Scientist: The target is a YbjN domain-containing protein from Paracoccaceae: MPAGHTAAETLDAGDPGVVAAVMQGNGYRAELAYEADGQAYIGSATQGLNFEVDFYFCTGGRDCKLMAFLASFTLDEDVPVAMADTWNQEHIFGRAFLGQEPDRIYIDHVVLTEGGLTRENLAYVLSSWNNVIVEFADAIGYR

The starting nanobody, numbered sequentially along its chain, is: QVQLVESGGGLVQPGRSLRLSCAASGYTFIFGIWAWYRQAPGKQRELVASILDDIMTSYADSVKGRFTISRDNGKNTVYLQMNSLKPEDTAVYYCNVNRRRYWGQGTQVTVSS

This is the structural model for those sequences.
Amino acid sequence: MPAGHTAAETLDAGDPGVVAAVMQGNGYRAELAYEADGQAYIGSATQGLNFEVDFYFCTGGRDCKLMAFLASFTLDEDVPVAMADTWNQEHIFGRAFLGQEPDRIYIDHVVLTEGGLTRENLAYVLSSWNNVIVEFADAIGYR
Amino acid sequence: QVQLVESGGGLVQPGRSLRLSCAASGYTFIFGIWAWYRQAPGKQRELVASILDDIMTSYADSVKGRFTISRDNGKNTVYLQMNSLKPEDTAVYYCNVNRRRYWGQGTQVTVSS
């Protein structure tokens, strides 16, 4: 049984502090920070892989309507375009994409926070994210 | 190669309007988070407006009621309608997709007092 809450209770997942506390309660480092323009994000890591949670459509750094888990990996050589396609065709969790840098590949997962999430939902999101970015890192040869 | 190209900047008088456009090429952002940022001389870059499809929008307090972010349905383009311009709106305006990932080169907007 997940500790602490029933499936019917919702968290204010639009509050980055609430999300950070849930992450910490699930054993993740979760350091809430703000960009210079006030945009909130959480710095974190799992299995030696750094990631962040970015918050979008916020009011005063709170009441955010969407969050995105994001990790990036810099490889020793240019990333083949097919690498992201192959991952995306084979997986339903974790979207791979290339950026403007030729040797970096990204993976993200977006969660709508409008309406709230249960603590249990967020724990499943975290667990899934942990597994996916580890699998992704292995798949792209990051080590 | 992904590119974001801003257009529509210029010099205008206070109280007038401008419409900025940002077109993406090299990739189609069907469900991306598009945003406009601005940076005035000597200041840090700030978020002005953001949009996810036609579901969510967000605006900086300083532009609410004056600026409108929008995108064409199915097009790879985002717009910023800027009404009732003030001298403090003077800045380089940058198009952005997915926060830290894709940036344009910027377009200058100057509102002369």
């Amino acid at each position: 049984m997940p500790a602490g809450h029933t499936a019917a209770e919702t968290l204010d997942a639009g509050d980055p502090g609430v999300v950070a506390a849930v992450m910490q309660g699930n054993g993740y480092r979760a350091e809430l920070a703000y960009e210079a323009d006030g945009q909130a994000y959480i710095g974190s890591a799992t299995q030696g892989l750094n990631f962040e949670v970015d918050f979008y459509f916020c009011t005063g750094g709170r009441d955010c309507k969407l969050m995105a888990f994001l990790a990036s990996f810099t490889l020793d050589e240019d990333v083949p375009v097919a690498m992201a396609d192959t991952w995306n065709q084979e997986h339903i969790f974790g979207r791979a994409f290339l950026g403007q840098e030729p040797d970096r590949i990204y993976i993200d997962h977006v969660v709508l926070t409008e309406g709230g999430l249960t603590r249990e939902n967020l724990a499943y999101v975290l667990s899934s994210w942990n597994n996916v970015i580890v699998e992704f890192a292995d798949a792209i040869g990051y080590r | 190669q992904v590119q974001l190209v801003e257009s529509g900047g210029g010099l205008v008088q206070p109280g007038r309007s401008l419409r900025l456009s940002c077109a993406a090429s090299g990739y189609t952002f069907i469900f991306g988070i598009w945003a406009w940022y601005r940076q005035a001389p000597g200041k840090q870059r700030e978020l002005v407006a953001s949009i996810l499809d036609d579901i969510m929008t967000s605006y900086a307090d300083s532009v609410k009621g004056r600026f409108t972010i929008s995108r064409d349905n199915g097009k790879n383009t985002v717009y910023l309608q800027m009404n009732s311009l003030k001298p403090e709106d003077t800045a380089v305006y940058y198009c952005n997709v997915n926060r830290r990932r894709y940036w344009g080169q910027g377009t200058q907007v100057t509102v002369s007092s």

Colleague: All the structures and binding outcomes here come from computation, not measurement.

Scientist: The first mutant changes the binder's I to V at position 33, R to K at position 99 and Y to N at position 102. On the target, I33 touches Y56, F57 and L66, R99 pairs with E35, and Y102 lies along F97 to Q100. Would this compromise the binder's hold?

Colleague: Unlikely; the predicted hold tightens, so this becomes the working design. K99 hydrogen-bonds to target Q39, and N102 to the target's Q100 backbone. Binder V2 and Y27 now reach target G99 and L98, perhaps using room the tyrosine vacates, though no mutation is isolated.

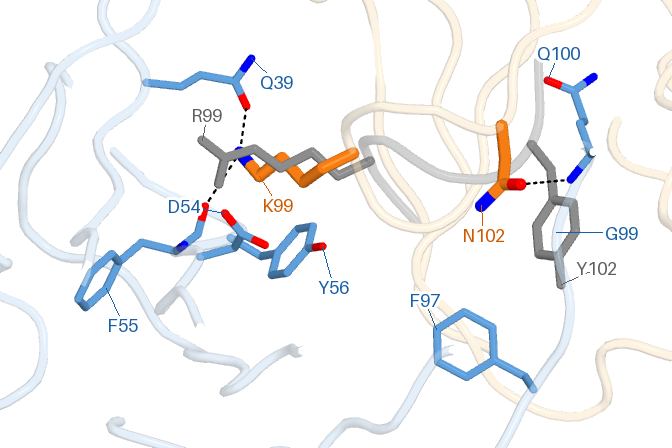
R to K at position 99 and Y to N at position 102 near target Q39 and Q100, with old side chains gray, new ones orange and target residues blue. Only one of the repeated predictions is pictured each time, with dashes for its possible hydrogen bonds; the discussion ignores those that don't recur across predictions.

Scientist: Rate N to Y at position 98, K to M at position 99 and N to Y at position 102. N98 only grazes the target, K99 bonds to target Q39, and N102 to target Q100.

Colleague: Harmful, most likely. Y98 meets target R95, but M99 cannot make lysine's hydrogen bonds. With Y102 back, the new contacts of binder V2 and Y27 vanish. Either loss could matter.

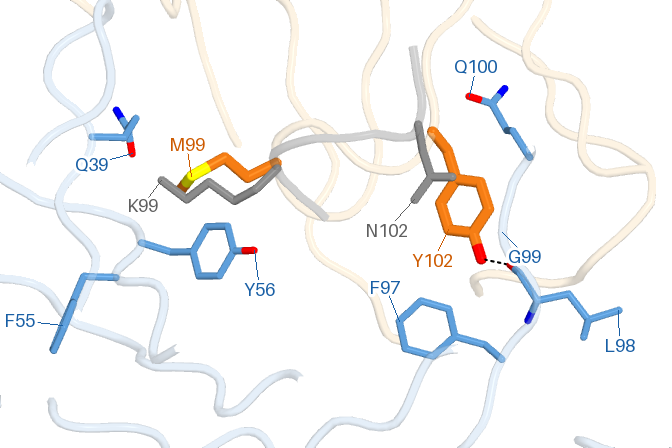
K to M at position 99 and N to Y at position 102, near target Q39 and F97.

Scientist: Take L to M at position 52, which rests on target F57, and N to P at position 102, which bonds to target Q100. Does the binder attach better?

Colleague: No, it is predicted to attach far less well, with no reliable placement. Proline constrains the backbone and cannot donate a hydrogen bond, which may disrupt CDR3.

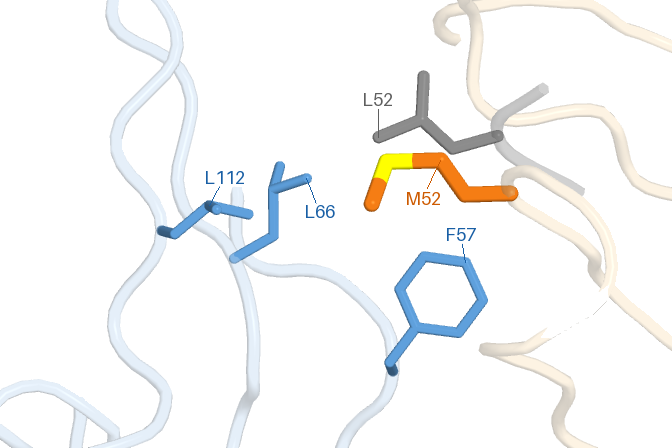
L to M at position 52, near target F57, L66 and L112.

Scientist: Next are M to Y at position 56, touching target F57 and K65, and R to W at position 101, touching target Y106. Better, worse or the same?

Colleague: About the same in the predictions, so neither is kept. Y56 adds target L112 and a hydrogen bond to target E114, while W101 adds target E52 and L70. The contacts don't explain the lack of gain.

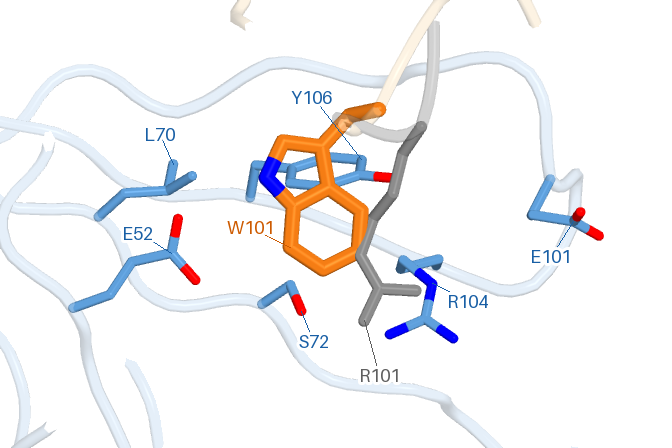
R to W at position 101, near target E52, L70 and Y106.

Scientist: Consider Y to W at position 27, F to Y at position 29 and K to E at position 99. Y27 touches target V81, F97 and L98, F29 has no lasting partner, and K99 sits against target D54. Would the hold suffer?

Colleague: Yes, severely by prediction, and no convincing complex forms. Glutamate beside the target's acidic D54 should be repelled, although the CDR1 mutations may contribute.

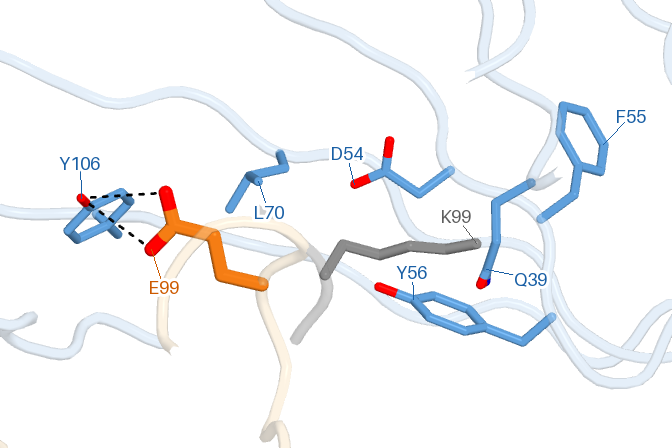
K to E at position 99, near target Q39, D54 and Y56.

Scientist: Rate Y to M at position 27, F to Y at position 29 and N to S at position 102. Again Y27 lies on target V81, F97 and L98, F29 is free, and N102 bonds to target Q100.

Colleague: Very harmful, most likely. Neither M27 nor Y29 settles on the target, and S102 touches target Q100 without the hydrogen bond. Binder R100 also loses its salt bridge to target D54, suggesting that the loosening spreads.

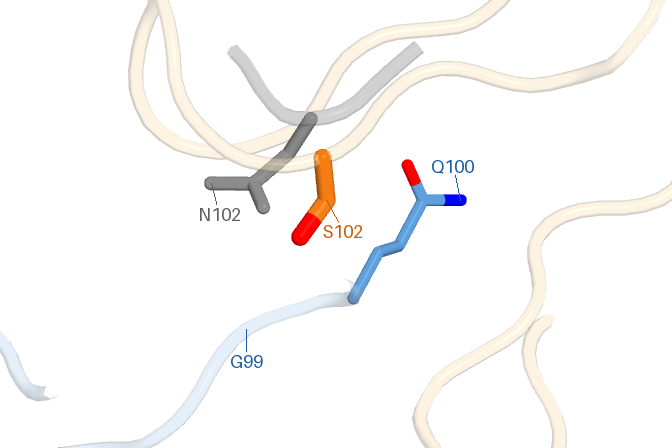
N to S at position 102, near target G99 and Q100.

Scientist: Now come F to V at position 31, G to D at position 32, S to L at position 58 and R to S at position 101. The first two lie by target R95, S58 touches target F57, and R101 touches target Y106. Does attachment improve?

Colleague: No, it is modelled about as before, and the working design stays. D32 gains a salt bridge to target R95, but position 31 loses its backbone bond there, so the effects may cancel. L58 and S101 keep the old partners.

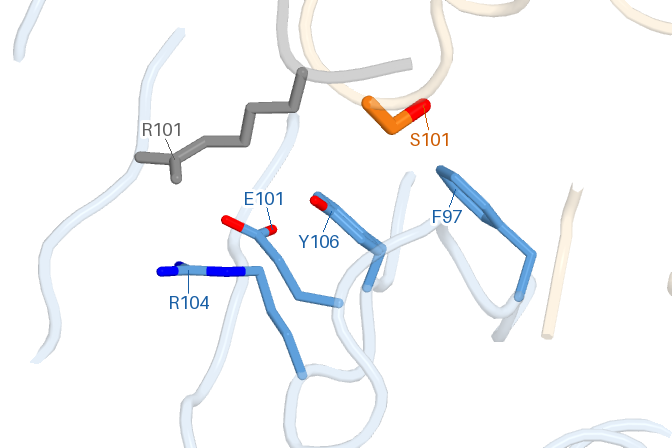
R to S at position 101, near target R104 and Y106.

Scientist: What about L to V at position 52, on target F57, with K to F at position 99, by target Q39, D54 and Y56? Better, worse or the same?

Colleague: Much worse, the model says, and it finds no dependable pose. Phenylalanine brings an uncharged ring to an acidic site, and valine may be too short to cover target F57.

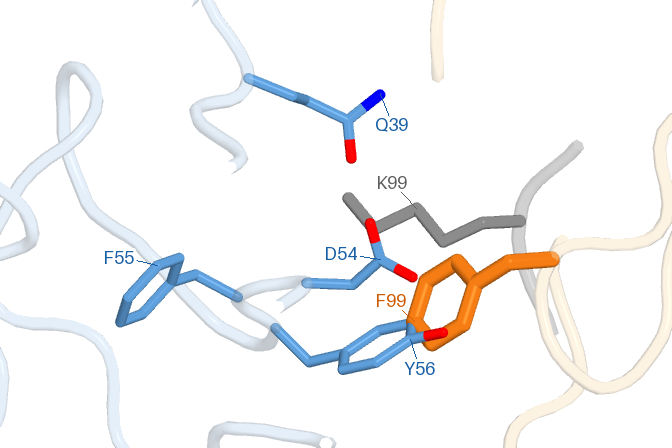
K to F at position 99, laid onto the earlier design's pose near target Q39, D54 and Y56.

Scientist: Take F to M at position 29, V to I at position 33 and K to L at position 99. F29 is unengaged, V33 touches target Y56 and F57, and K99 bonds to target Q39. Would this weaken the hold?

Colleague: Yes, that is the prediction. M29 stays unengaged and I33 regains target L66, but L99 turns toward target L70, F97 and Y106. Leaving the polar site empty probably costs more than that packing returns.

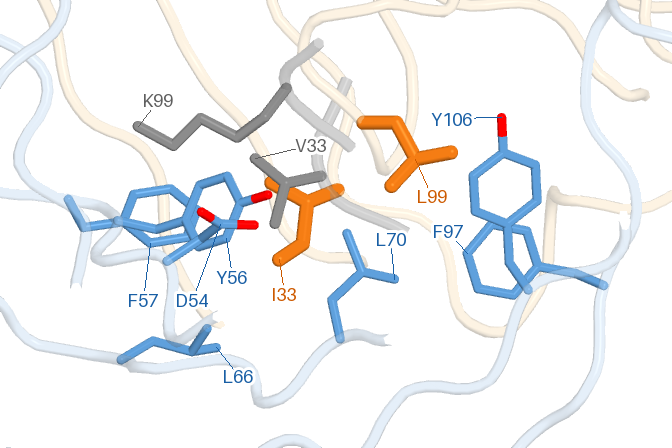
K to L at position 99 and V to I at position 33, near target D54, L66 and L70.

Scientist: Rate N to I at position 98, which brushes target Y56, R95 and F97, with K to R at position 99, which touches target Q39 and D54.

Colleague: Beneficial, most likely, and both enter the working design. I98 packs against the target's aromatic F97 and Y106. R99 forms salt bridges to target E35 and D54 and bonds to the target backbone at A40 and F55. Arginine's broad charged group appears to suit this site, though isoleucine may share the credit.

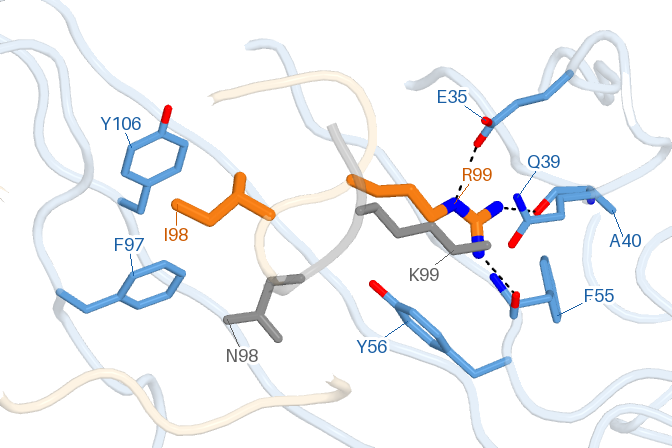
K to R at position 99 and N to I at position 98, near target E35, F97 and Y106.

Scientist: Next are I to L at position 30, which skims target L98, and R to I at position 100, which pairs with target E35, E52 and D54. Does the binder attach better?

Colleague: No, predicted binding falls sharply and the placement becomes uncertain. The likelier cause is removing the positive charge from that acidic cluster.

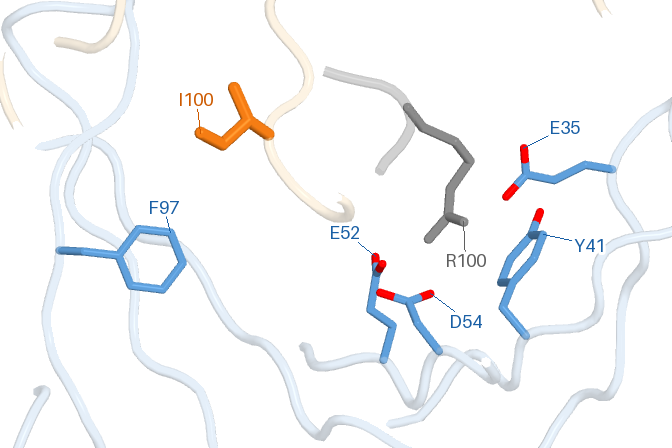
R to I at position 100, laid onto the earlier design's pose near target E35, E52 and D54.

Scientist: This mutant has F to L at position 29, M to L at position 56, R to K at position 99 and N to Y at position 102. F29 is free; on the target, M56 touches F57 and K65, R99 bridges E35 and D54, and N102 bonds to Q100 and Y106. Better, worse or the same?

Colleague: Far worse, as computed. L29 and L56 change little, but K99 loses both salt bridges, and Y102 trades asparagine's bonds for ones to the target backbone at L98 and G99. Those CDR3 changes probably outweigh a new bridge from binder R101 to target E52.

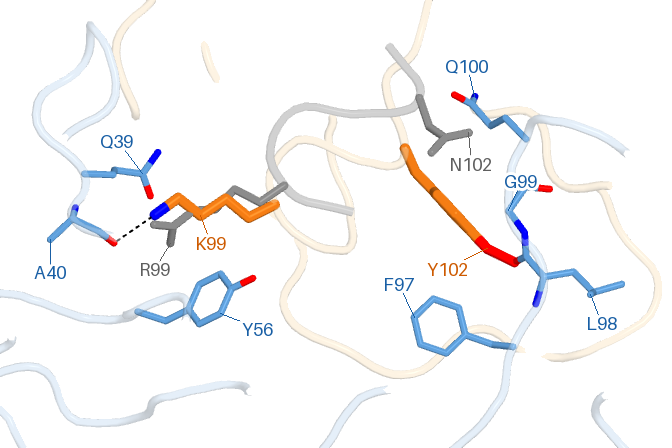
R to K at position 99 and N to Y at position 102, near target Q39, L98 and G99.

Scientist: Consider F to V at position 29, V to I at position 33, L to Y at position 52 and M to F at position 56. F29 has no steady partner, while the others all touch target F57. Would the hold be compromised?

Colleague: Unlikely; it is expected to tighten, making this the working design. On the target, V29 reaches R95 and F97, I33 gains L66, Y52 covers F57, L66 and L112, and F56 adds E114. Binder T28 also meets target V81 and L98. Fuller coverage of the nonpolar surfaces plausibly helps, but no single mutation can be credited.

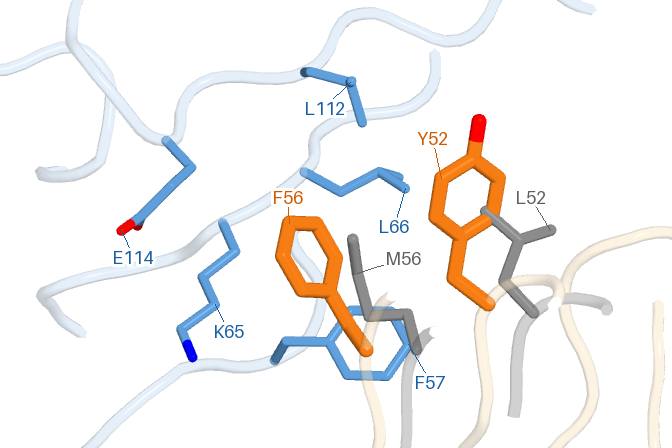
M to F at position 56 and L to Y at position 52, near target F57, L66 and L112.

Scientist: Rate F to H at position 31, resting on target F97, with S to R at position 58, grazing target F57.

Colleague: Strongly harmful, most likely. R58 bonds to the target's C58 backbone, but H31 makes no lasting contact and binder T28 loses its packing. The more polar histidine may unseat CDR1.

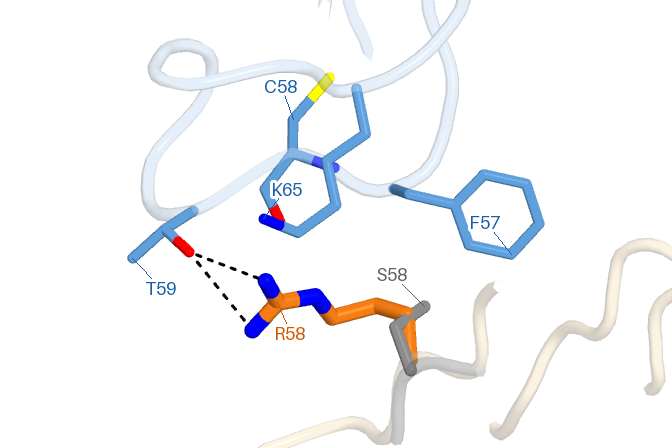
S to R at position 58, near target F57 and C58.

Scientist: Now come V to W at position 29, I to W at position 30, F to D at position 56 and R to V at position 100. V29 and I30 contact target R95, F56 lies on target F57, K65 and E114, and R100 bridges the target's acidic cluster. Does attachment improve?

Colleague: No, it is predicted to be far poorer, without a trustworthy pose. Lost salt bridges, crowding by the tryptophans and aspartate near target E114 could each contribute.

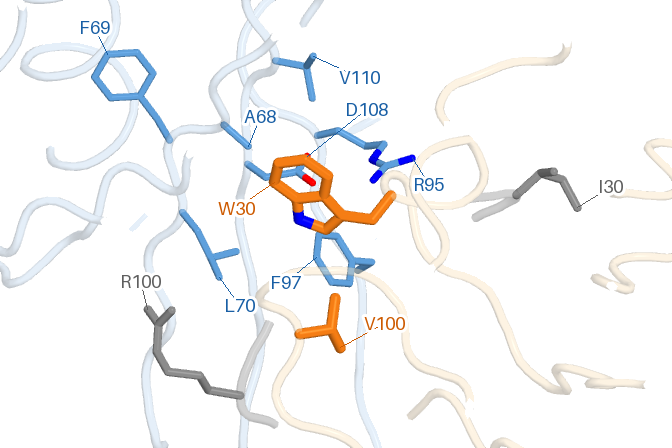
R to V at position 100 and I to W at position 30, laid onto the earlier design's pose near target L70, R95 and F97.

Scientist: What about T to D at position 57, just brushing target F57, with R to Y at position 100, paired with target E35, E52 and D54? Better, worse or the same?

Colleague: Much worse in the model, and the binder shifts. D57 stays peripheral, while Y100 only skims target F97 and L98. Every mutant lacking R100 fares badly, suggesting it is an anchor, although it never changes alone.

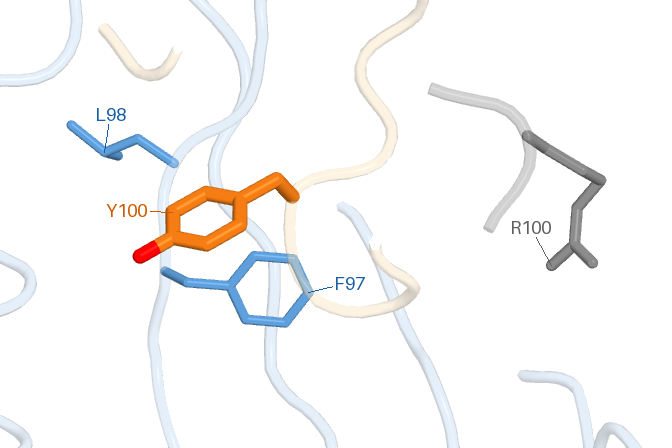
R to Y at position 100 near target F97 and L98, with the old binder laid onto the new pose.

Scientist: Take Y to H at position 27, now lightly touching target L98 to Q100, and Y to T at position 52, covering target F57, L66 and L112. Would the hold suffer?

Colleague: Yes, the predicted loss is large, and no clear binding position emerges. Threonine is probably too small and polar for that patch, though H27 may also matter.

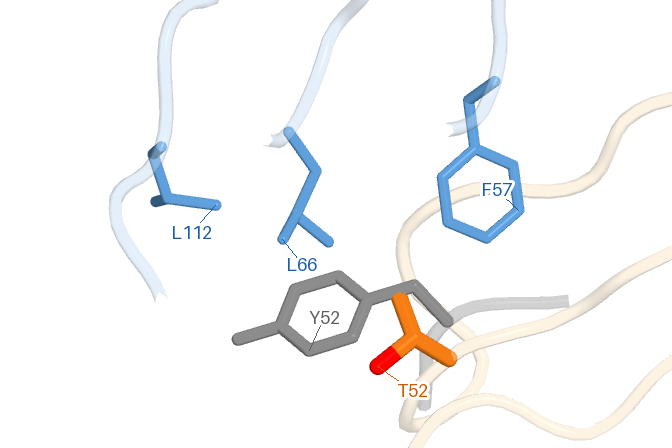
Y to T at position 52, near target F57, L66 and L112.

Scientist: Rate V to E at position 29, against target R95 and F97, with Y to M at position 52, on target F57, L66 and L112.

Colleague: Harmful, most likely. E29 finds no steady partner, even in target R95, and binder T28 loses its packing. M52 keeps target F57 and L66 but misses L112. Both mutations thin the nonpolar contact, which may explain the decline.

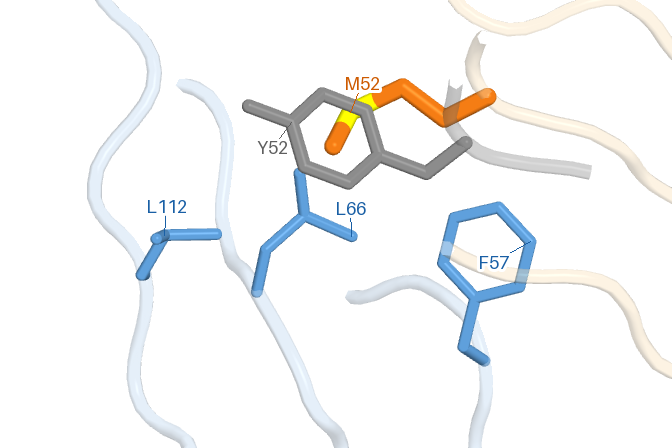
Y to M at position 52, near target F57, L66 and L112.

Scientist: Which design is best overall?

Colleague: The last working design, predicted to bind far better than the start, with a confidently modelled interface. It carries V29, Y52, F56, I98 and N102, while I33 and R99 are back as they began: QVQLVESGGGLVQPGRSLRLSCAASGYTVIFGIWAWYRQAPGKQRELVASIYDDIFTSYADSVKGRFTISRDNGKNTVYLQMNSLKPEDTAVYYCNVIRRRNWGQGTQVTVSS

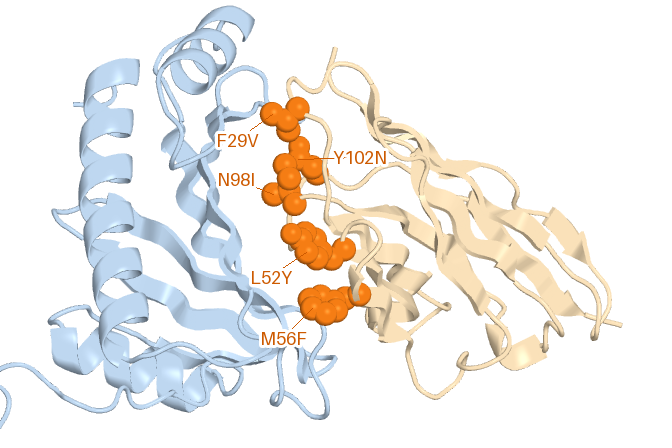
The final complex, with the target pale blue, the binder pale orange and side chains that differ from the start as orange spheres.

Scientist: What does this target want from a binder?

Colleague: The predictions favor arginines at binder positions 99 and 100, facing the target's acidic E35, E52 and D54. They favor aromatic residues at 52 and 56, with isoleucine at 33, over the target patch around Y56, F57, L66 and L112. Nonpolar V29, F31 and I98 suit target F97, and a compact asparagine at 102 bonds to target Q100 and Y106. Position 101 seems tolerant.

They argue against neutral or acidic residues at 99, losing R100, shrinking 52, and polar replacements at 29 or 31. Since the mutations always come in groups, each preference remains an inference.